The target is phenazine biosynthesis protein PhzB2 from Pseudomonas aeruginosa.

Target sequence: MLDNAIPQGFEDAVELRRKNRETVVKYMNTKGQDRLRRHELFVEDGCGGLWTTDTGSPIVIRGKDKLAEHAVWSLKCFPDWEWYNIKVFETDDPNHFWVECDGHGKILFPGYPEGYYENHFLHSFELDDGKIKRNREFMNVFQQLRALSIPVPQIKREGIPT

Starting nanobody, numbered sequentially along the chain: EVQLVESGGGLVQAGGSLRLFCAASGFTFSDSRMSWLRQAPGKRREWVALINKEGKPFYADSVKDRFTISRDNAKNTVSLQMNSLKPEDTAIYFCARNRGGGASSNDGNYAYWGQGTQVTVSS

This is the structural model for those sequences.
């Protein structure tokens, strides 16, 4: 009895998770000029953006065309950006991943002095059959303010165990 | 008590080289991000270079490919090798410890400063 049937639902979830993880890893390892093609990892109406902002409202870039335009801006503003200390976390949903990582590079925003930017990140990825539906970036906004030469006052923590 | 002490400044002809040193004490040096800044007469202080905790250097465009920042965690020192010096590099050079993961010309980015060392590049 030779059977080429499609894998059971459990095995389908295992293969789906593996496929989705490959896409997440590819996203996080995309460097340099290859960043201009990173939008290809998304579904057509997929989105990505920054959830931790100075205003408290997310900045969301929707659609592969807009993500491609954003990548041009990103490469100019962060020309040597590197992700490192990348740790990928699976969830019980084969379509949902978290990533912890660090990042550093020069920051060159128009109207600001050049600077060095370093941060700690969480990335959420929601996928559909190996393509990204939504990427959410979470980071410490104060680190970016410092890198842009924007004053950041200190919080006194005397008396708080640390 | 935190201390940063710069040395190695002096007078040098254009095209020459100098090496600056910064001796650090009073904190865990290997956990620090360290920067060099400079201030020319009548100018605002500007960020020159940073070396992060992992030892990766970053430079302002004006000094890229001419200056090299390095660190020695065993000796608690930061160095700045300055090659191909120009009269425009004439300034007081300051070693500074960064507060966080950003570096720029804003003085508020730096928790501690040295007293500075004069570099004069004659034409």
């Amino acid at each position: 009895m030779l059977d080429n049937a499609i894998p059971q639902g459990f095995e389908d979830a295992v293969e789906l998770r593996r496929k989705n993880r490959e896409t997440v890893v590819k996203y996080m390892n995309t460097k340099g000029q290859d960043r201009l093609r990173r939008h290809e990892l998304f579904v057509e109406d997929g989105c990505g953006g920054l959830w931790t902002t100075d205003t408290g409202s997310p900045i969301v870039i929707r659609g592969k065309d807009k993500l491609a335009e954003h990548a041009v801006w990103s490469l100019k503003c962060f020309p040597d950006w590197e992700w490192y200390n990348i740790k990928v976390f699976e969830t019980d949903d084969p379509n949902h991943f978290w990533v912890e990582c660090d990042g550093h590079g020069k920051i060159l925003f128009p109207g600001y002095p050049e600077g060095y930017y370093e941060n700690h990140f969480l990335h959420s990825f929601e996928l559909d059959d190996g393509k990204i539906k939504r990427n959410r970036e979470f980071m410490n906004v104060f680190q970016q303010l410092r890198a842009l030469s924007i004053p950041v006052p200190q919080i006194k923590r005397e008396g708080i165990p640390t | 008590e935190v201390q940063l002490v710069e040395s190695g400044g002096g007078l040098v002809q254009a095209g020459g080289s100098l090496r600056l040193f910064c001796a650090a004490s009073g904190f865990t040096f290997s956990d620090s991000r360290m920067s060099w800044l400079r201030q020319a007469p009548g100018k605002r202080r500007e960020w020159v270079a940073l070396i992060n905790k992992e030892g990766k250097p970053f430079y302002a465009d004006s000094v890229k490919d001419r200056f090299t920042i390095s660190r020695d965690n065993a000796k608690n020192t930061v160095s700045l090798q300055m090659n191909s010096l120009k009269p425009e590099d004439t300034a007081i050079y300051f070693c500074a410890r960064n507060r966080g993961g950003g570096a720029s010309s804003n003085d508020g980015n730096y928790a501690y400063w040295g007293q500075g060392t004069q570099v004069t590049v004659s034409s």

All structures and effects on binding here are computed predictions, not measurements.

The first candidate carries A103Q+S104T in the binder's CDR3. A103 lies against target Y116 and pairs with its backbone, while S104 hydrogen-bonds to target S149 and the backbone of R146. For this binder, A103Q+S104T is predicted to hinder binding greatly. The pose shifts, with Q103 meeting target P113 and T104 pairing with the backbone of E114. The larger side chains probably do not fit the original arrangement. The starting design remains the parent, the best design so far.

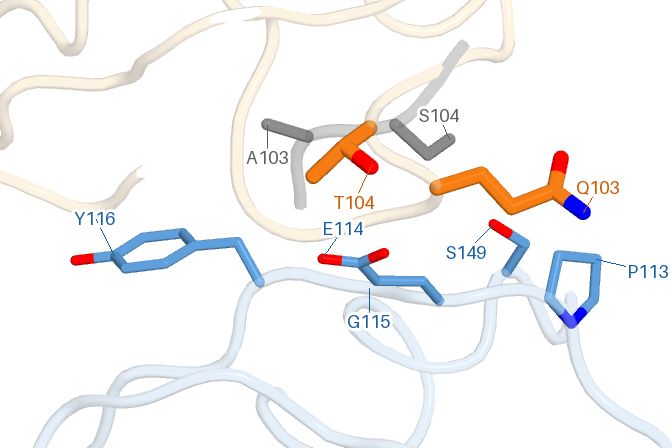
A103Q+S104T near target P113, E114, Y116 and S149, with the old binder laid onto the new pose, old side chains in gray, new ones in orange and target residues in blue. The close-ups each come from a single predicted structure, whose polar contacts are dashed; the text goes by what most predictions agree on, which may be fewer bonds.

In M34I+G102V, binder M34 has no steady target contact, and G102 only grazes target Y116, Q143, R146 and A147. The variant's predicted grip is slightly tighter than before. I34 also lacks a steady contact, but V102 rests against the helical residues Q143, R146 and A147. Valine plausibly fills space that glycine leaves empty, although the mutations are not tested separately. This candidate becomes the parent.

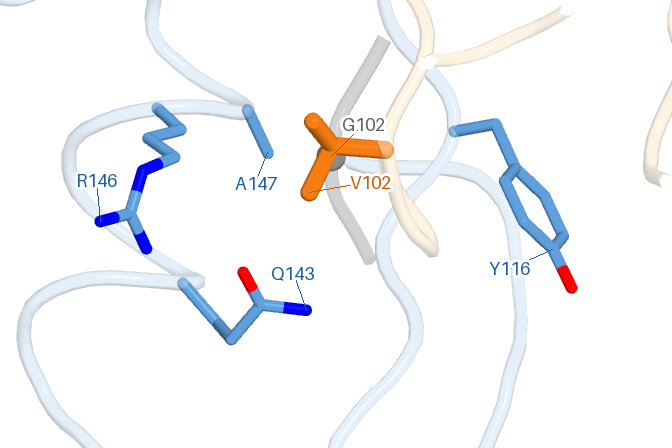
G102V beside target Y116, Q143, R146 and A147.

R33E reverses the charge of a CDR1 residue that forms a salt bridge with target E118. The mutation makes modelled binding weaker. E33 now places a negative charge near E118, so repulsion likely replaces attraction. The parent is kept.

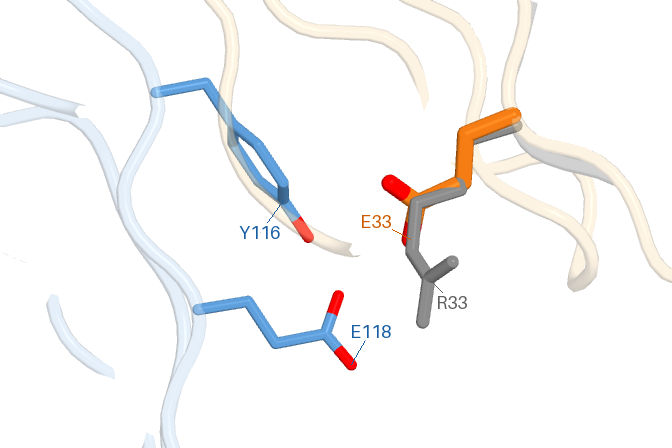
R33E with target Y116 and E118.

S104G+S105A replaces adjacent CDR3 serines, of which S104 hydrogen-bonds to target S149 and S105 merely brushes it. The binder's predicted grip is thereby slightly tightened. G104 makes only glancing contact, while A105 sits against target P113 and bonds to S149 through its backbone. Glycine may let the loop settle as alanine supplies a small nonpolar contact. Both mutations are carried forward.

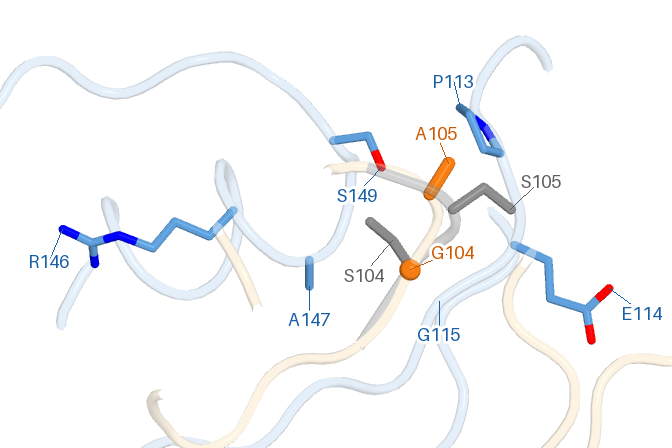
S104G+S105A near target P113, E114, G115 and S149.

V102K+A105F changes the binder's valine against target Q143, R146 and A147 and its alanine against P113. The binder bearing these mutations is predicted to fall far short of the parent. No reliable pose emerges, so new contacts cannot be assigned. Lysine may be repelled by R146, or phenylalanine may be too bulky. Neither is retained.

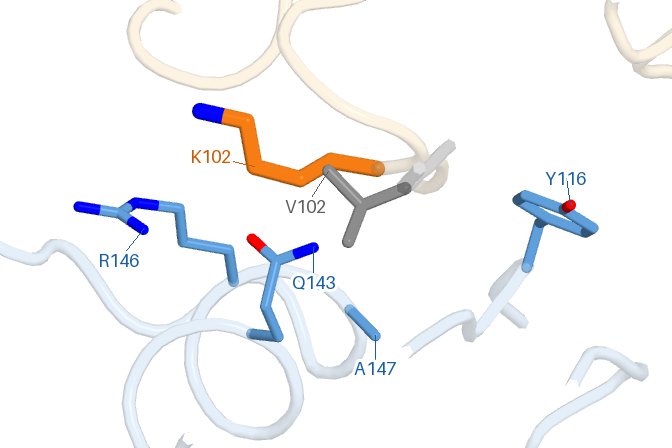
V102K with target Y116, Q143, R146 and A147.

F58T+G101N spans CDR2 and CDR3. Binder F58 lies across target H104, G105 and Y116, and G101 pairs with the backbone of target E118. For this binder, the combination is expected to hinder binding severely. The binder can no longer be placed with confidence. Loss of the aromatic ring or of glycine's backbone freedom could be responsible, and the parent stands.

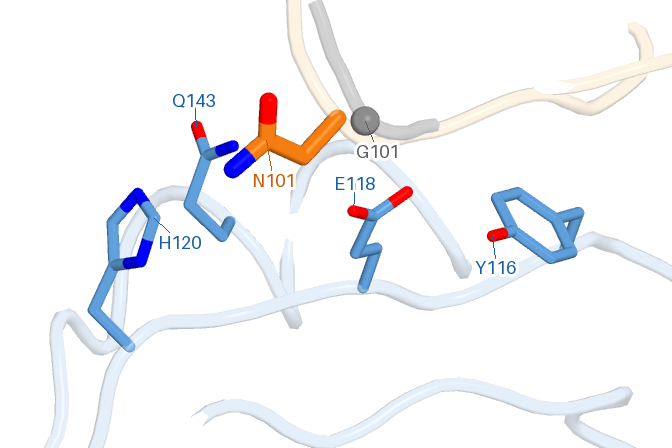
G101N among target Y116, E118, H120 and Q143.

R33Y puts an aromatic residue in place of the arginine that pairs with target E118. The variant's computed grip is about as tight as before. Y33 hydrogen-bonds to E118 and leans on both it and target Y116. These contacts seem to compensate for the salt bridge, suggesting that a positive charge is not essential here. The parent keeps R33.

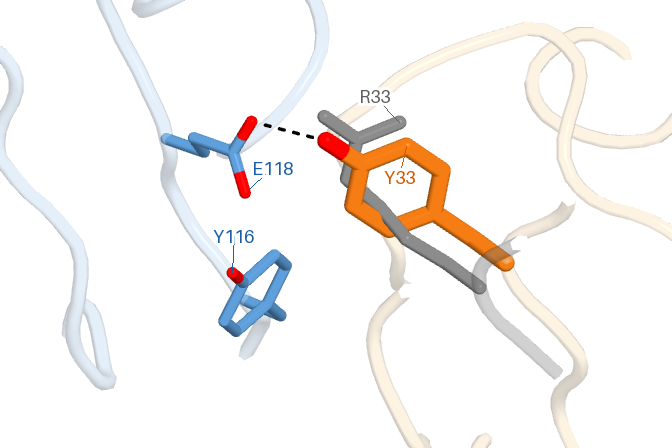
R33Y next to target Y116 and E118.

R33K+Y59W alters the same arginine along with binder Y59 in CDR2, whose backbone hydrogen-bonds to target K106. The pair makes predicted binding weaker. Both the salt bridge and the backbone bond survive, so the mutated residues' contacts do not explain the result. Binder K64 does come near target K106, which may add repulsion. The parent is unchanged.

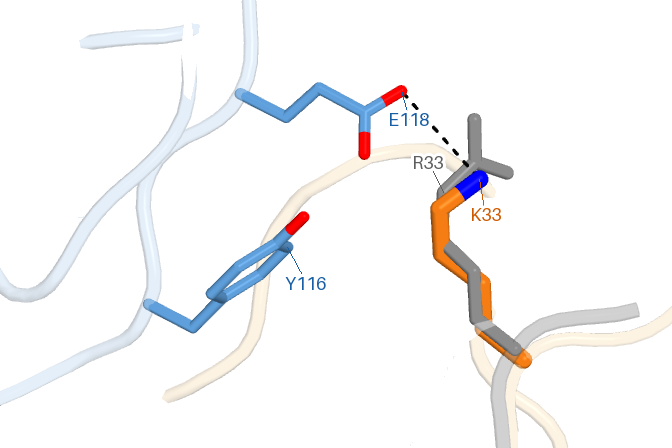
R33K alongside target Y116 and E118.

The binder is next altered by E54I, at a CDR2 glutamate with no steady target contact. Its predicted grip is thereby tightened. I54 packs against target Y84, and binder N52 gains a hydrogen bond to target Y116, although CDR3 loses bonds to target S149 and R146. A nonpolar side chain probably suits the tyrosine ring better than a carboxylate, which is costly to remove from water. This candidate becomes the parent.

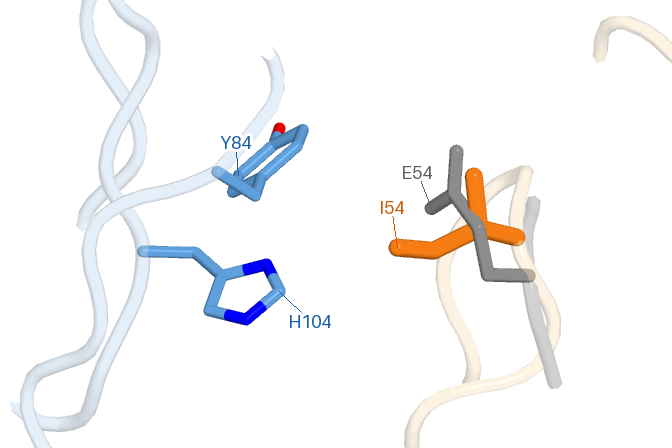
E54I near target Y84 and H104.

G101H+G104N adds side chains in CDR3, where G101 pairs with the backbone of target E118 and G104 skims target E114 and G115. This binder is predicted to underperform the parent slightly. H101 keeps the backbone pairing and bonds to target Q143, while N104 bonds to target A147 and S149. However, binder W47 loses its packing with target Y116, as does binder D61 with target E114. The new polar contacts may not repay those losses and the cost of shedding water. Both glycines stay.

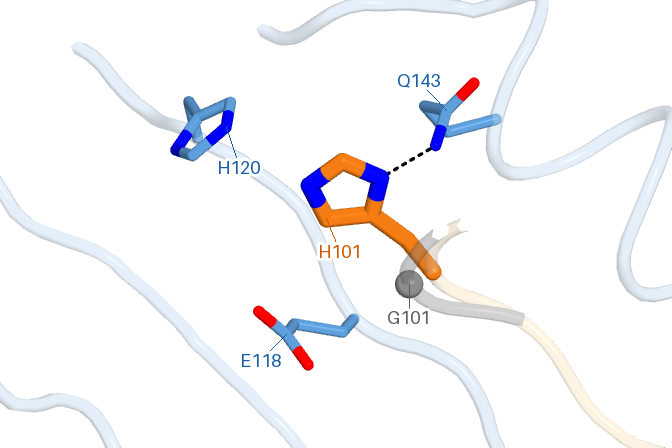
G101H with target E118, H120 and Q143.

In K53E+N109L, binder K53 in CDR2 has no steady contact, and N109 in CDR3 just reaches target R146. For this binder, the mutations are predicted to hinder binding. L109 rests on R146, but E53 lies near target E118, and binder I54 loses its contact with Y84. Charge repulsion may be displacing CDR2. The parent is retained.

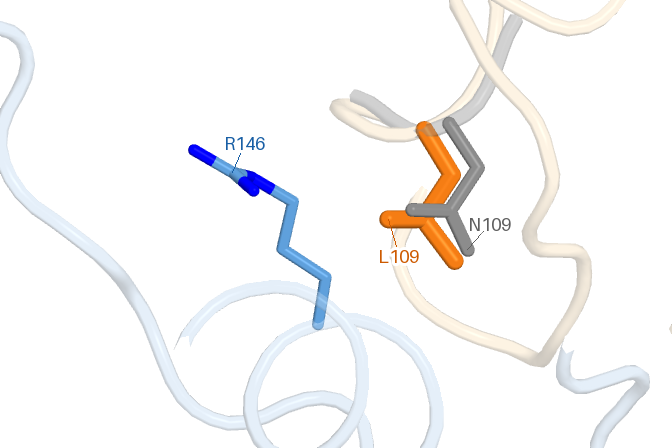
N109L beside target R146.

N52Y+Y59W lies within CDR2, where N52 hydrogen-bonds to target H104 and Y116 and the Y59 backbone bonds to target K106. The variant's modelled grip is far looser than before, and no trustworthy pose is found. Tyrosine may be too large for the asparagine's site, but Y59W also appears in an earlier unfavorable pair and could share the blame. Neither is adopted.

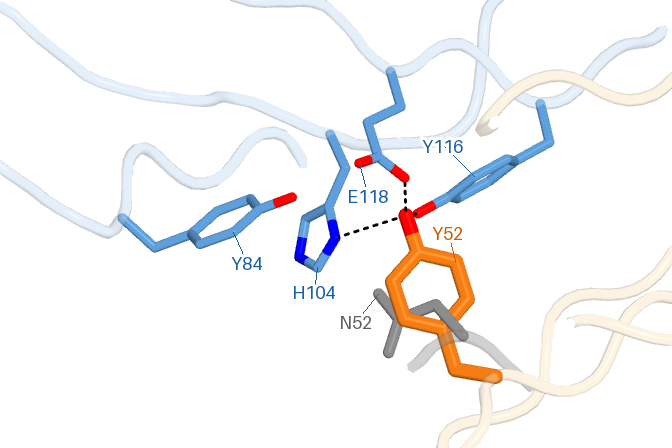
N52Y among target Y84, H104, Y116 and E118.

I34M+V102G restores the starting residues at these positions. Binder I34 has no steady contact, while V102 sits on target Q143, R146 and A147. The reversion makes predicted binding weaker. M34 still makes no steady contact, and G102 again only grazes the helix. This supports the value of the original pair, probably through valine's packing, and the parent keeps both.

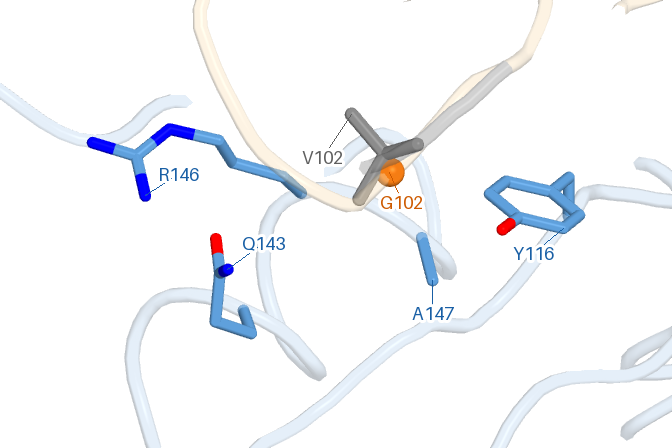
V102G near target Y116, Q143, R146 and A147.

N52P+F58H replaces the binder's asparagine bonded to target H104 and Y116 and its phenylalanine covering target D80, H104, G105 and Y116. The binder bearing them is predicted to underperform the parent by a wide margin. Its pose is too uncertain to interpret. Proline cannot reproduce asparagine's hydrogen bonds and histidine is more polar than phenylalanine, so either might disrupt this patch. The parent stands.

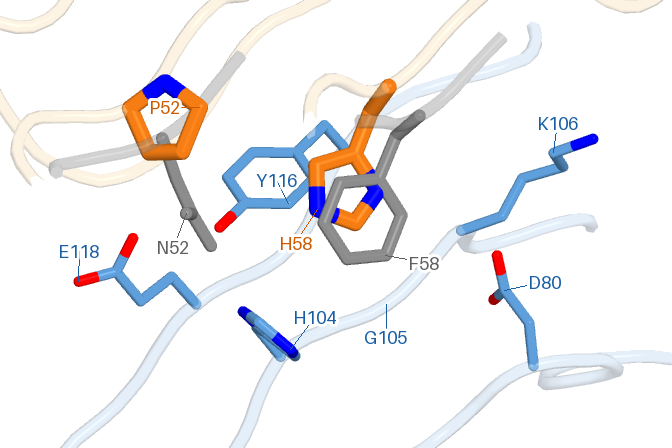
N52P+F58H with target D80, H104, G105 and Y116.

The best design overall carries M34I+E54I+G102V+S104G+S105A. It is predicted to bind far better than the starting nanobody, with moderate confidence in the modelled interface.

Final sequence: EVQLVESGGGLVQAGGSLRLFCAASGFTFSDSRISWLRQAPGKRREWVALINKIGKPFYADSVKDRFTISRDNAKNTVSLQMNSLKPEDTAIYFCARNRGGVAGANDGNYAYWGQGTQVTVSS

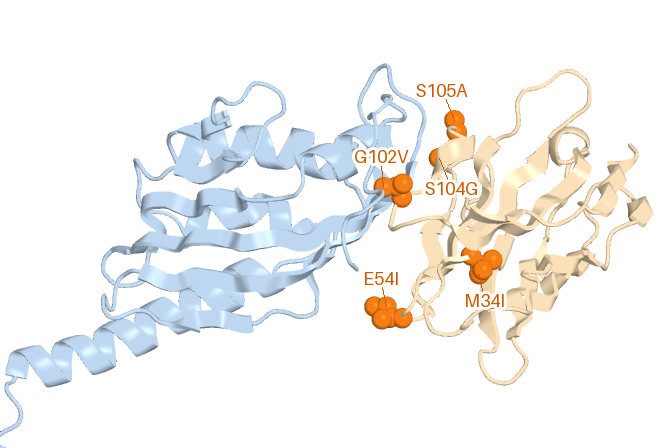
The final complex, with the target in pale blue, the binder in pale orange and side chains that differ from the start as orange spheres.

The predictions favor a binder that covers the target's strands around H104 and Y116 with aromatic or nonpolar residues (W47, L50 and F58) and a small hydrogen-bonding one (N52), and that offers target Y84 a hydrophobic side chain at position 54. Salt bridges flank this patch, joining binder K56 to target E82, D61 to K106 and R33 to E118, although tyrosine serves about equally at position 33. In CDR3, they favor compact residues: G101 and A103 for backbone pairing with the target, V102 against its helix, a flexible G104, and A105 against target P113.

They disfavor acidic residues near target E118 and, judging from paired mutations, bulkier side chains at binder positions 101 to 105 or replacement of N52 and F58. Extra hydrogen bonds alone do not ensure better predicted binding.